Nanobody variants against a bacterial EthD domain-containing protein

Target, a bacterial EthD domain-containing protein: MFKVMSFLTKKDGMDTREFINYYENNHVPLIASIAPVPDGYKRNYIIKDNIQGEVGDYDVITEMTFSNREAYETWVAKMYAPDTGVIEDESRFLDRSKTKPHFIEEYKTDK

Starting nanobody, numbered sequentially along the chain: QVQLVESGGGLVQPGGSLRLSCAASGRDSDYLISNWVRQPPGKGLEWVSGIIESMSFTTYADSVEGRFTIIRDNDKKMVYLQMTSLKTEDTAVYYCAKGNGIKTVEGLDYEGQGTQVTVSS

Folding the sequences together gives this model.
């Protein structure tokens, strides 16, 4: 199992509801049209109420799970092949300069 | 507009190493996809390597895999191509390019003059 968590920041000046709506209703369908979605594909939107102190500059943690690293790399190559529209679509709702991907080694307490 | 400046080429013997640099300026902060392509003498452009920083993903042409490494430094707005175990067939002008994908020479922004790599005994 290979898990990636990408920390993403909405495009400057974009409203939070508009951001979620675009990601869920435009970007996710585009991704699904190019290749089967990852085994786990979750958007964890950060709740940013009137909390004092510093909150990270990101707006969503997108979690992707693949059977292995090769499956992840194959999927990425399909998404970013020429003329898929993914790069252009990302520019419509993300500040791509702030995207921070992390490969995750997960430990659980559930047994 | 994006300005790209390649450097680090030179004359090297087979088996040698070079590190190419690509400096980007202007509005390239939106481009997280960078490619190295090359043009051998008397031939068309060949794709060499690509990096998608937003996915921590690098990929290479079969002919260079295991010998070349693409590296991005976001703080310095630099992309590098570390070349080792160089062969005479690696002789080419090398270009960095930004654009709409990887594994392609089409649709990329080529703003620099390239840097010459010559591998000769």

Every structure and binding outcome described here comes from computational prediction, not measurement.

The first variant, S54I in the nanobody's CDR2 loop, scores below the starting design. Ser54 rests against target Thr99, and with isoleucine the complex can no longer be modelled with confidence. A larger, branched side chain may not fit here.

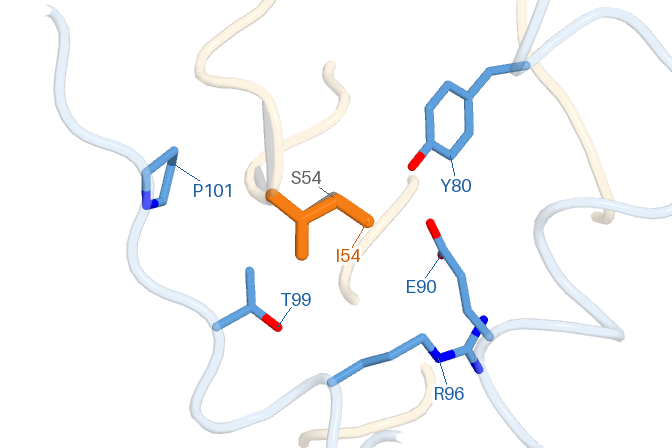
S54I near target Tyr80, Thr99 and Pro101, with the old side chain gray, the new one orange and target residues blue. Here and below, any dashes link polar atoms that lie close in one sampled model; only those that persist from model to model count as bonds in the text.

F57W, in the same loop, is computed to be unfavorable. Phe57 lies against Glu73 and Val76 on a target helix. The tryptophan variant has no reliable placement, which suggests that its double ring matches this surface less well.

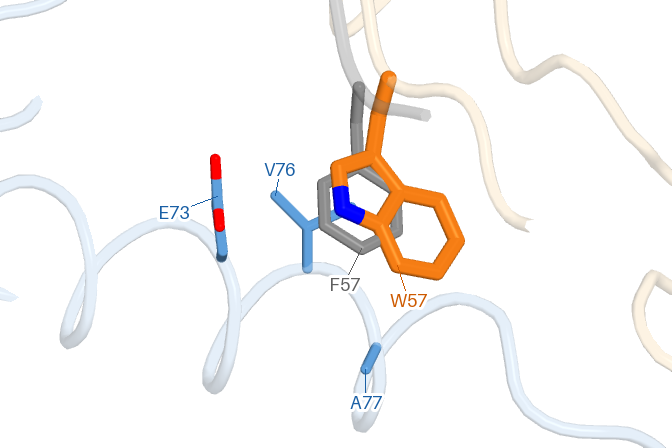
F57W beside target Glu73, Val76 and Ala77.

With F57I/G99D, computed binding goes down. The pair removes the ring that meets target Glu73 and Val76 and adds a charge in CDR3, where Gly99 only grazes target Ile87. The resulting geometry is uncertain, and either mutation could be responsible.

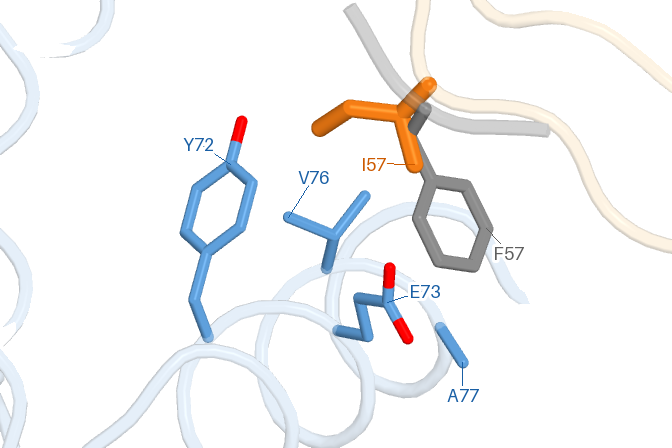
F57I laid onto the earlier design's pose, near target Glu73, Val76 and Ala77.

D30Y/S54L scores below the start. Asp30, in CDR1, had made a backbone hydrogen bond to target Arg96, and Ser54 had touched target Thr99. The new contacts cannot be trusted. Bulk at position 54 is again a suspect, although its effect is not isolated.

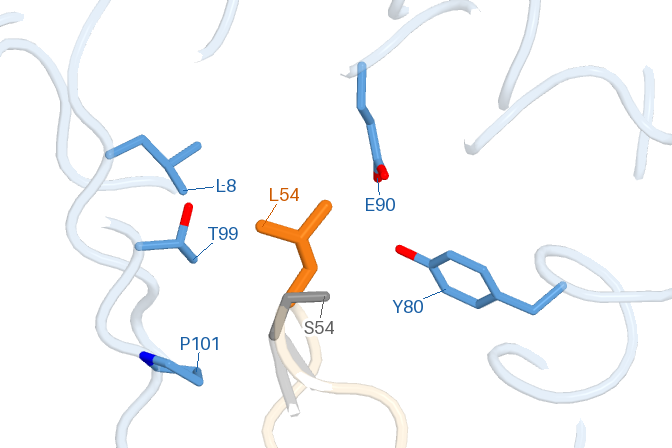
S54L among target Leu8, Tyr80, Glu90, Thr99 and Pro101.

Computed binding goes down with M55W. Met55 nestles against target Tyr72, Val76 and Tyr80, and its backbone hydrogen-bonds to Tyr72. No convincing complex emerges with tryptophan, perhaps because a rigid ring cannot follow the path of the flexible methionine.

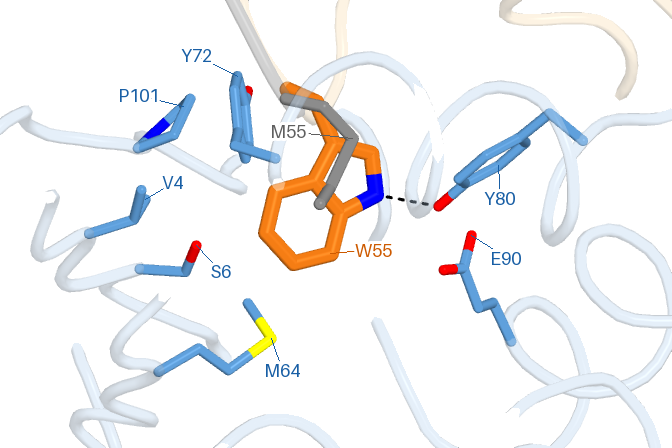
M55W near target Met64, Tyr72, Tyr80 and Pro101.

M55L is computed to be unfavorable. Leucine keeps the hydrophobic character that suits target Tyr72, Val76 and Tyr80, yet the nanobody's position becomes uncertain. The site may need methionine's length and unbranched shape as well.

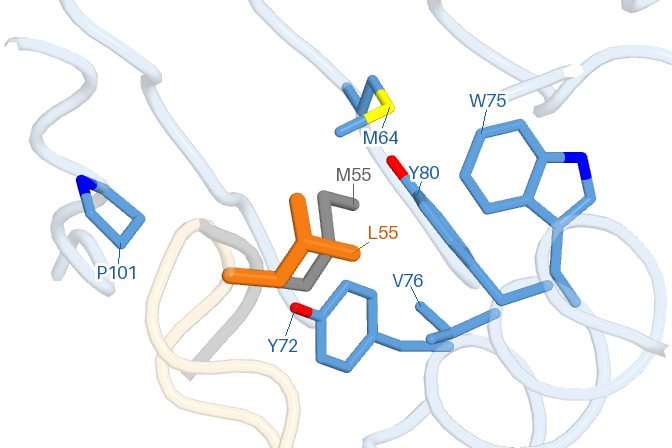
M55L near target Tyr72, Trp75, Val76 and Tyr80.

M55Y also scores below the start. Tyrosine could in principle stack with the target's Tyr72 and Tyr80, but no dependable arrangement replaces the methionine contacts. Shape again seems to matter more than chemical likeness.

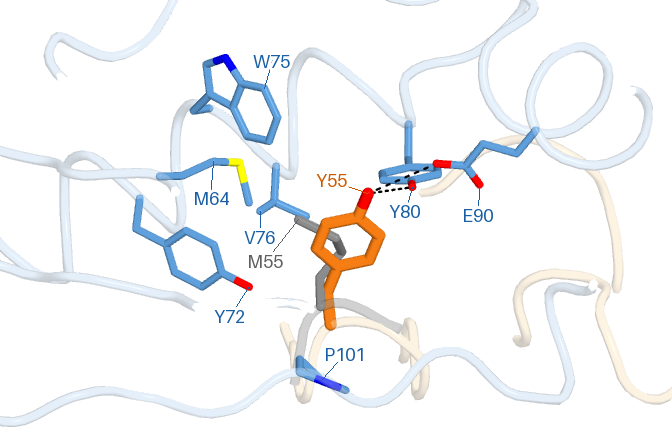
M55Y near target Tyr72, Val76, Tyr80 and Glu90.

In CDR3, G101R is computed to be unfavorable. Gly101 just brushes target Tyr80 and Ile87, and arginine leaves the binding mode unresolved. The loop may depend on glycine's small size or backbone freedom.

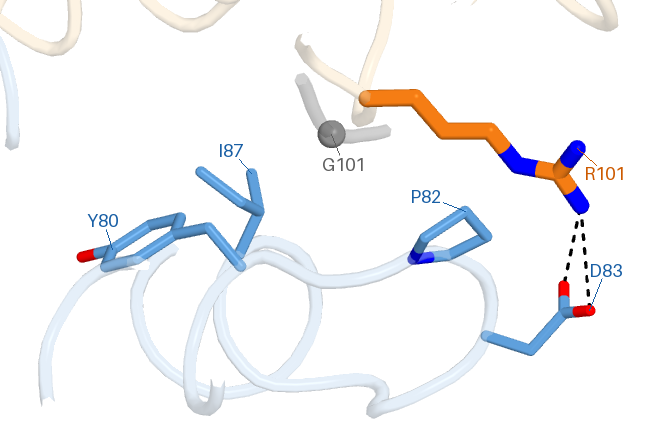
G101R near target Tyr80, Pro82, Asp83 and Ile87.

I102W sends computed binding down. Ile102 forms a backbone-to-backbone hydrogen bond with target Tyr80, while the variant cannot be placed reliably. Tryptophan has the same backbone atoms, but its bulk might keep them from lining up.

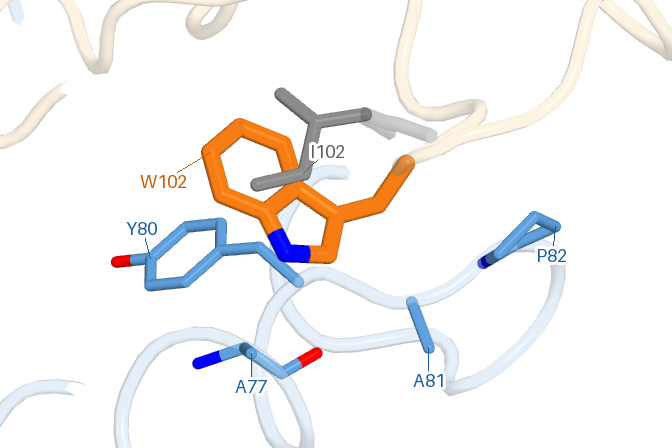
I102W laid onto the earlier design's pose, near target Ala77, Tyr80, Ala81 and Pro82.

T104N leaves computed binding about the same. Asparagine leans on target Pro82 just as threonine does, so either small polar residue appears to serve. Thr104 is retained.

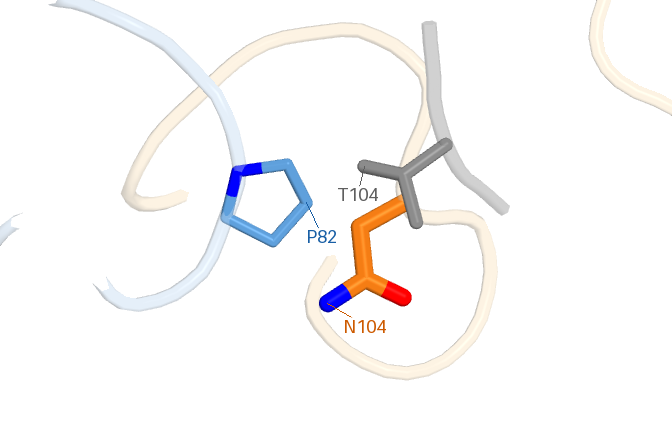
T104N beside target Pro82.

S54L/N100K scores below the start. Ser54 had met target Thr99, and Asn100 had made only glancing contact with target Tyr80, Ala81, Ile87 and Glu88. Lysine might pair with that glutamate, but the model is too uncertain to show it. The loss fits crowding at position 54, though the lysine could contribute.

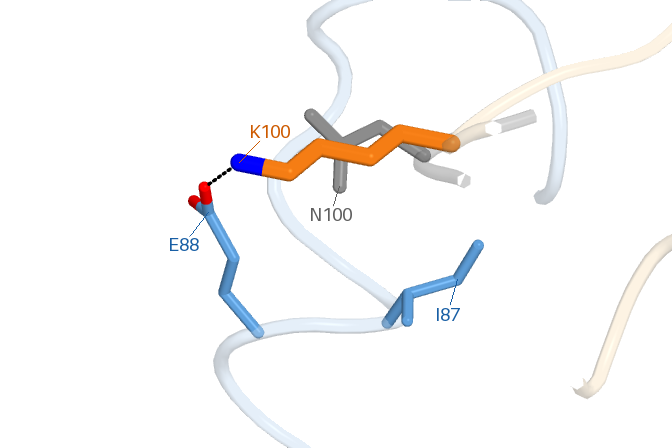
N100K near target Ile87 and Glu88.

G99R is computed to be unfavorable, so the starting nanobody remains the best design so far. Gly99 scarcely reaches target Ile87, and the variant gives no trustworthy complex. So slight a contact explains little; glycine may instead help shape CDR3.

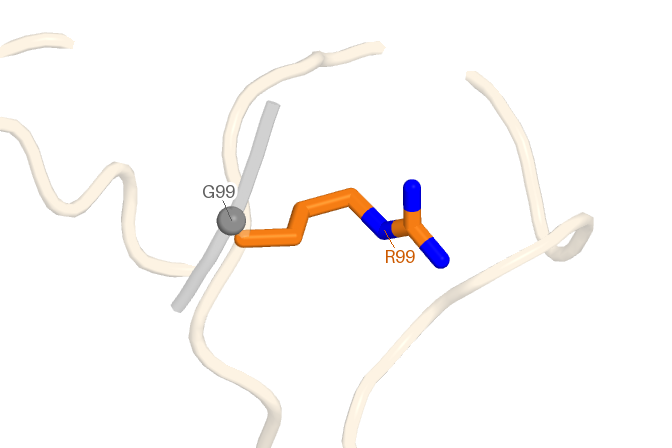
G99R, with no target residue close enough to be drawn.

With S56L in CDR2, computed binding goes up. Serine touches only target Phe103, whereas leucine extends across Pro101, His102 and Phe103 of that strand. The larger nonpolar side chain probably buries more of this ring-rich surface. S56L is carried forward.

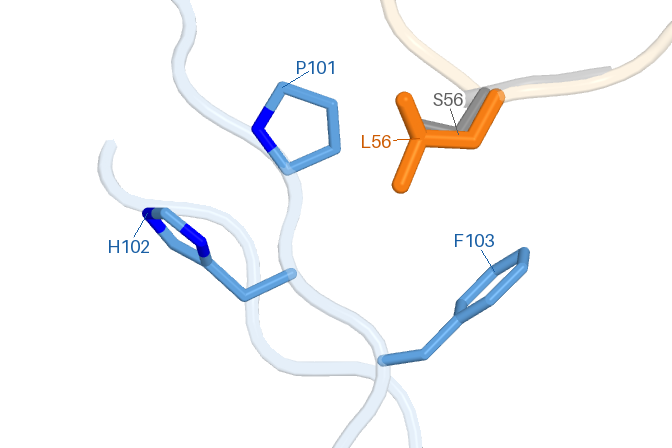
S56L against target Pro101, His102 and Phe103.

M55L, now added to S56L, scores below the best design so far. Leucine keeps the backbone hydrogen bond to target Tyr72 and still meets Val76 and Tyr80, but loses the packing against Tyr72. Nanobody Ile102 also stops packing against target Tyr80. This supports the idea that methionine's reach matters, and Met55 stays.

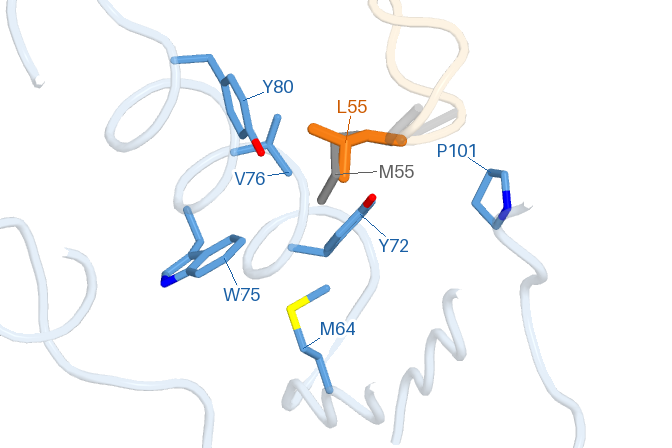
M55L among target Met64, Tyr72, Val76 and Tyr80.

The CDR1 pair L32Y/I33L is computed to be favorable. Tyr32 preserves leucine's contact with target Arg96 and adds a hydrogen bond to target Glu90. Leu33 touches target Ile87, where isoleucine had touched Tyr80 too, and nanobody Asp30 gains a salt bridge to target Arg96. A ring tipped with a hydroxyl plausibly suits this charged patch, but neither mutation can be credited alone. Both are kept.

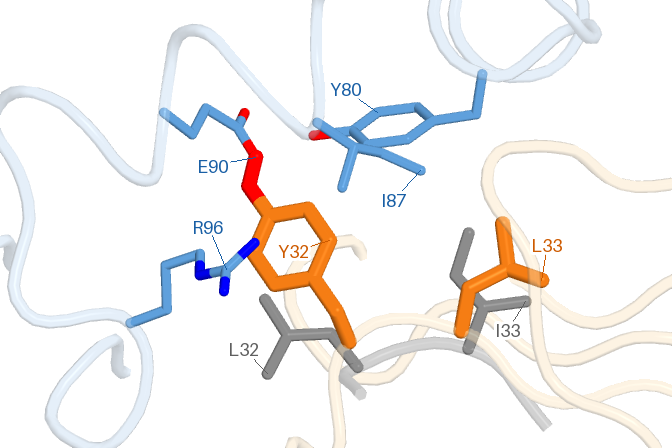
L32Y/I33L near target Tyr80, Ile87, Glu90 and Arg96.

L56I scores about level with the best design so far. In this background Leu56 contacts target Pro101 and Phe103, and isoleucine reaches His102 as well. The strand seems to accept either branched hydrophobic residue, and Leu56 remains.

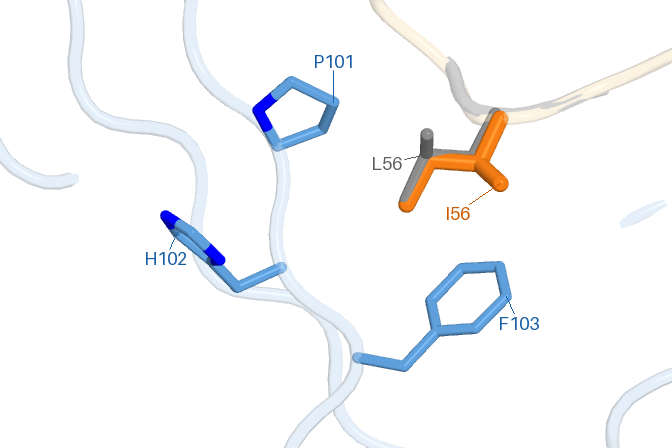
L56I against target Pro101, His102 and Phe103.

Computed binding goes up with S34I, at the end of CDR1. Neither residue makes a consistent contact with the target, so the contacts do not explain the gain. Isoleucine may improve packing within the nanobody and steady the loop. The mutation joins the best design so far.

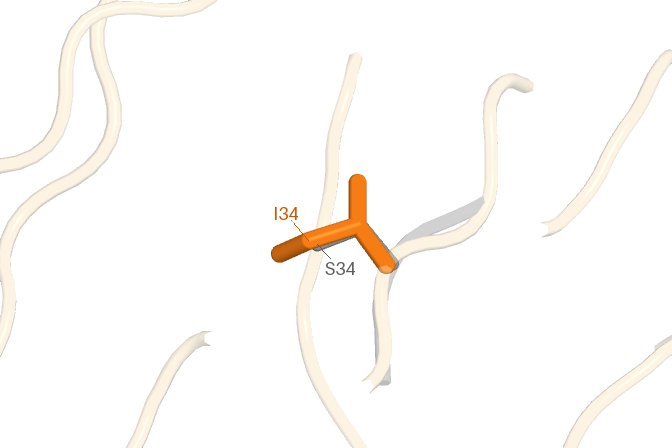
S34I, with no target residue near enough to be shown.

R27S/F57L is computed to be unfavorable and is dropped. Position 27, in CDR1, has no lasting target contact before or after. Leu57 keeps target Glu73 and Val76 but misses Ala77, which Phe57 reaches in this background, and nanobody Leu56 loses its contact with target His102. These changes point toward the missing ring, although R27S cannot be excluded.

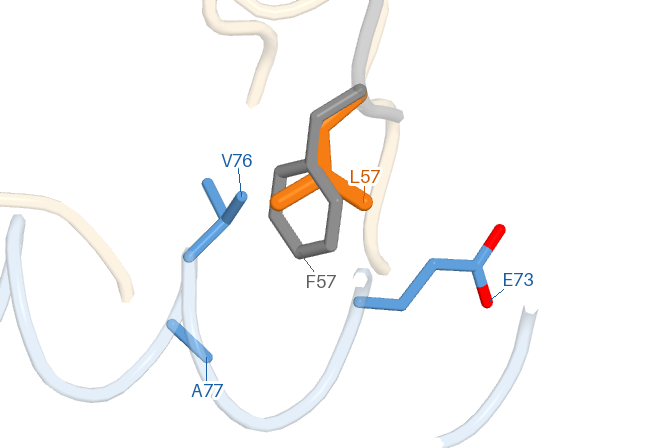
F57L beside target Glu73, Val76 and Ala77.

G101Y scores far below the best design so far. Where glycine only skims the target, tyrosine presses against target Ala81, Pro82 and Asp83 and hydrogen-bonds to Glu88. Nanobody Asn100 now packs against target Ile87. Meanwhile, nanobody Tyr32 loses a hydrogen bond it had with target Arg96, and instead touches target Ser97 and bonds to its backbone. The added contacts do not explain so large a drop. As with arginine here, replacing glycine may distort CDR3 and shift how the nanobody sits.

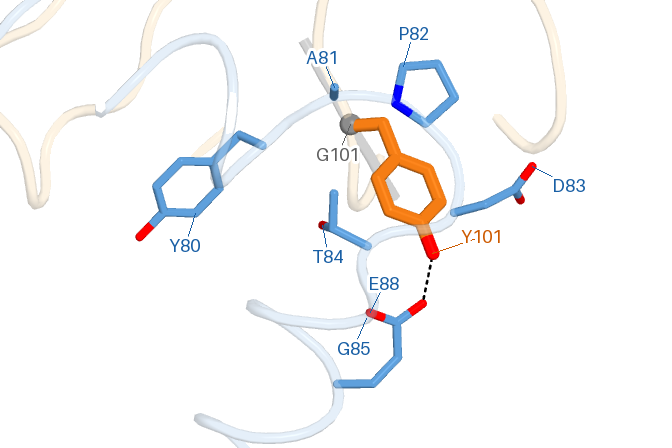
G101Y near target Ala81, Pro82, Asp83 and Glu88.

The best design overall carries L32Y/I33L/S34I/S56L. Its computed binding is far above that of the start, and its interface is predicted with moderate confidence.

Final nanobody: QVQLVESGGGLVQPGGSLRLSCAASGRDSDYYLINWVRQPPGKGLEWVSGIIESMLFTTYADSVEGRFTIIRDNDKKMVYLQMTSLKTEDTAVYYCAKGNGIKTVEGLDYEGQGTQVTVSS

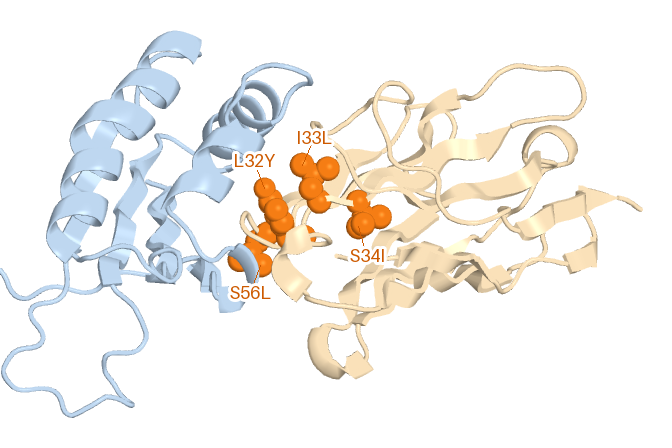
The whole final complex, with the target pale blue, the nanobody pale orange and the side chains that differ from the start as orange spheres.

Against this target, the predictions favor a largely hydrophobic CDR2. Flexible Met55 fits against target Tyr72, Val76 and Tyr80, with nanobody Ile52 also resting on Tyr80. Phe57 covers the target helix at Glu73, Val76 and Ala77, and leucine or isoleucine at position 56 covers the target strand from Pro101 to Phe103. In CDR1 they favor Tyr32 and Leu33 as a pair, the first hydrogen-bonding to target Glu90 and Arg96 and the second meeting target Tyr80 and Ile87 in the final model. Nanobody Asp30 supplies a salt bridge to target Arg96, and Ile34 appears to help indirectly. In CDR3, Ile102 holds target Tyr80 through a backbone hydrogen bond and packing, while threonine or asparagine at position 104 serves against target Pro82.

The predictions disfavor leucine or large rings at nanobody position 55, tryptophan at 57 or 102, and bulky replacements for Ser54, Gly99 or Gly101. Aliphatic residues at 57 also look unpromising, though they appear only alongside other mutations. Extra contacts alone are no assurance of better predicted binding.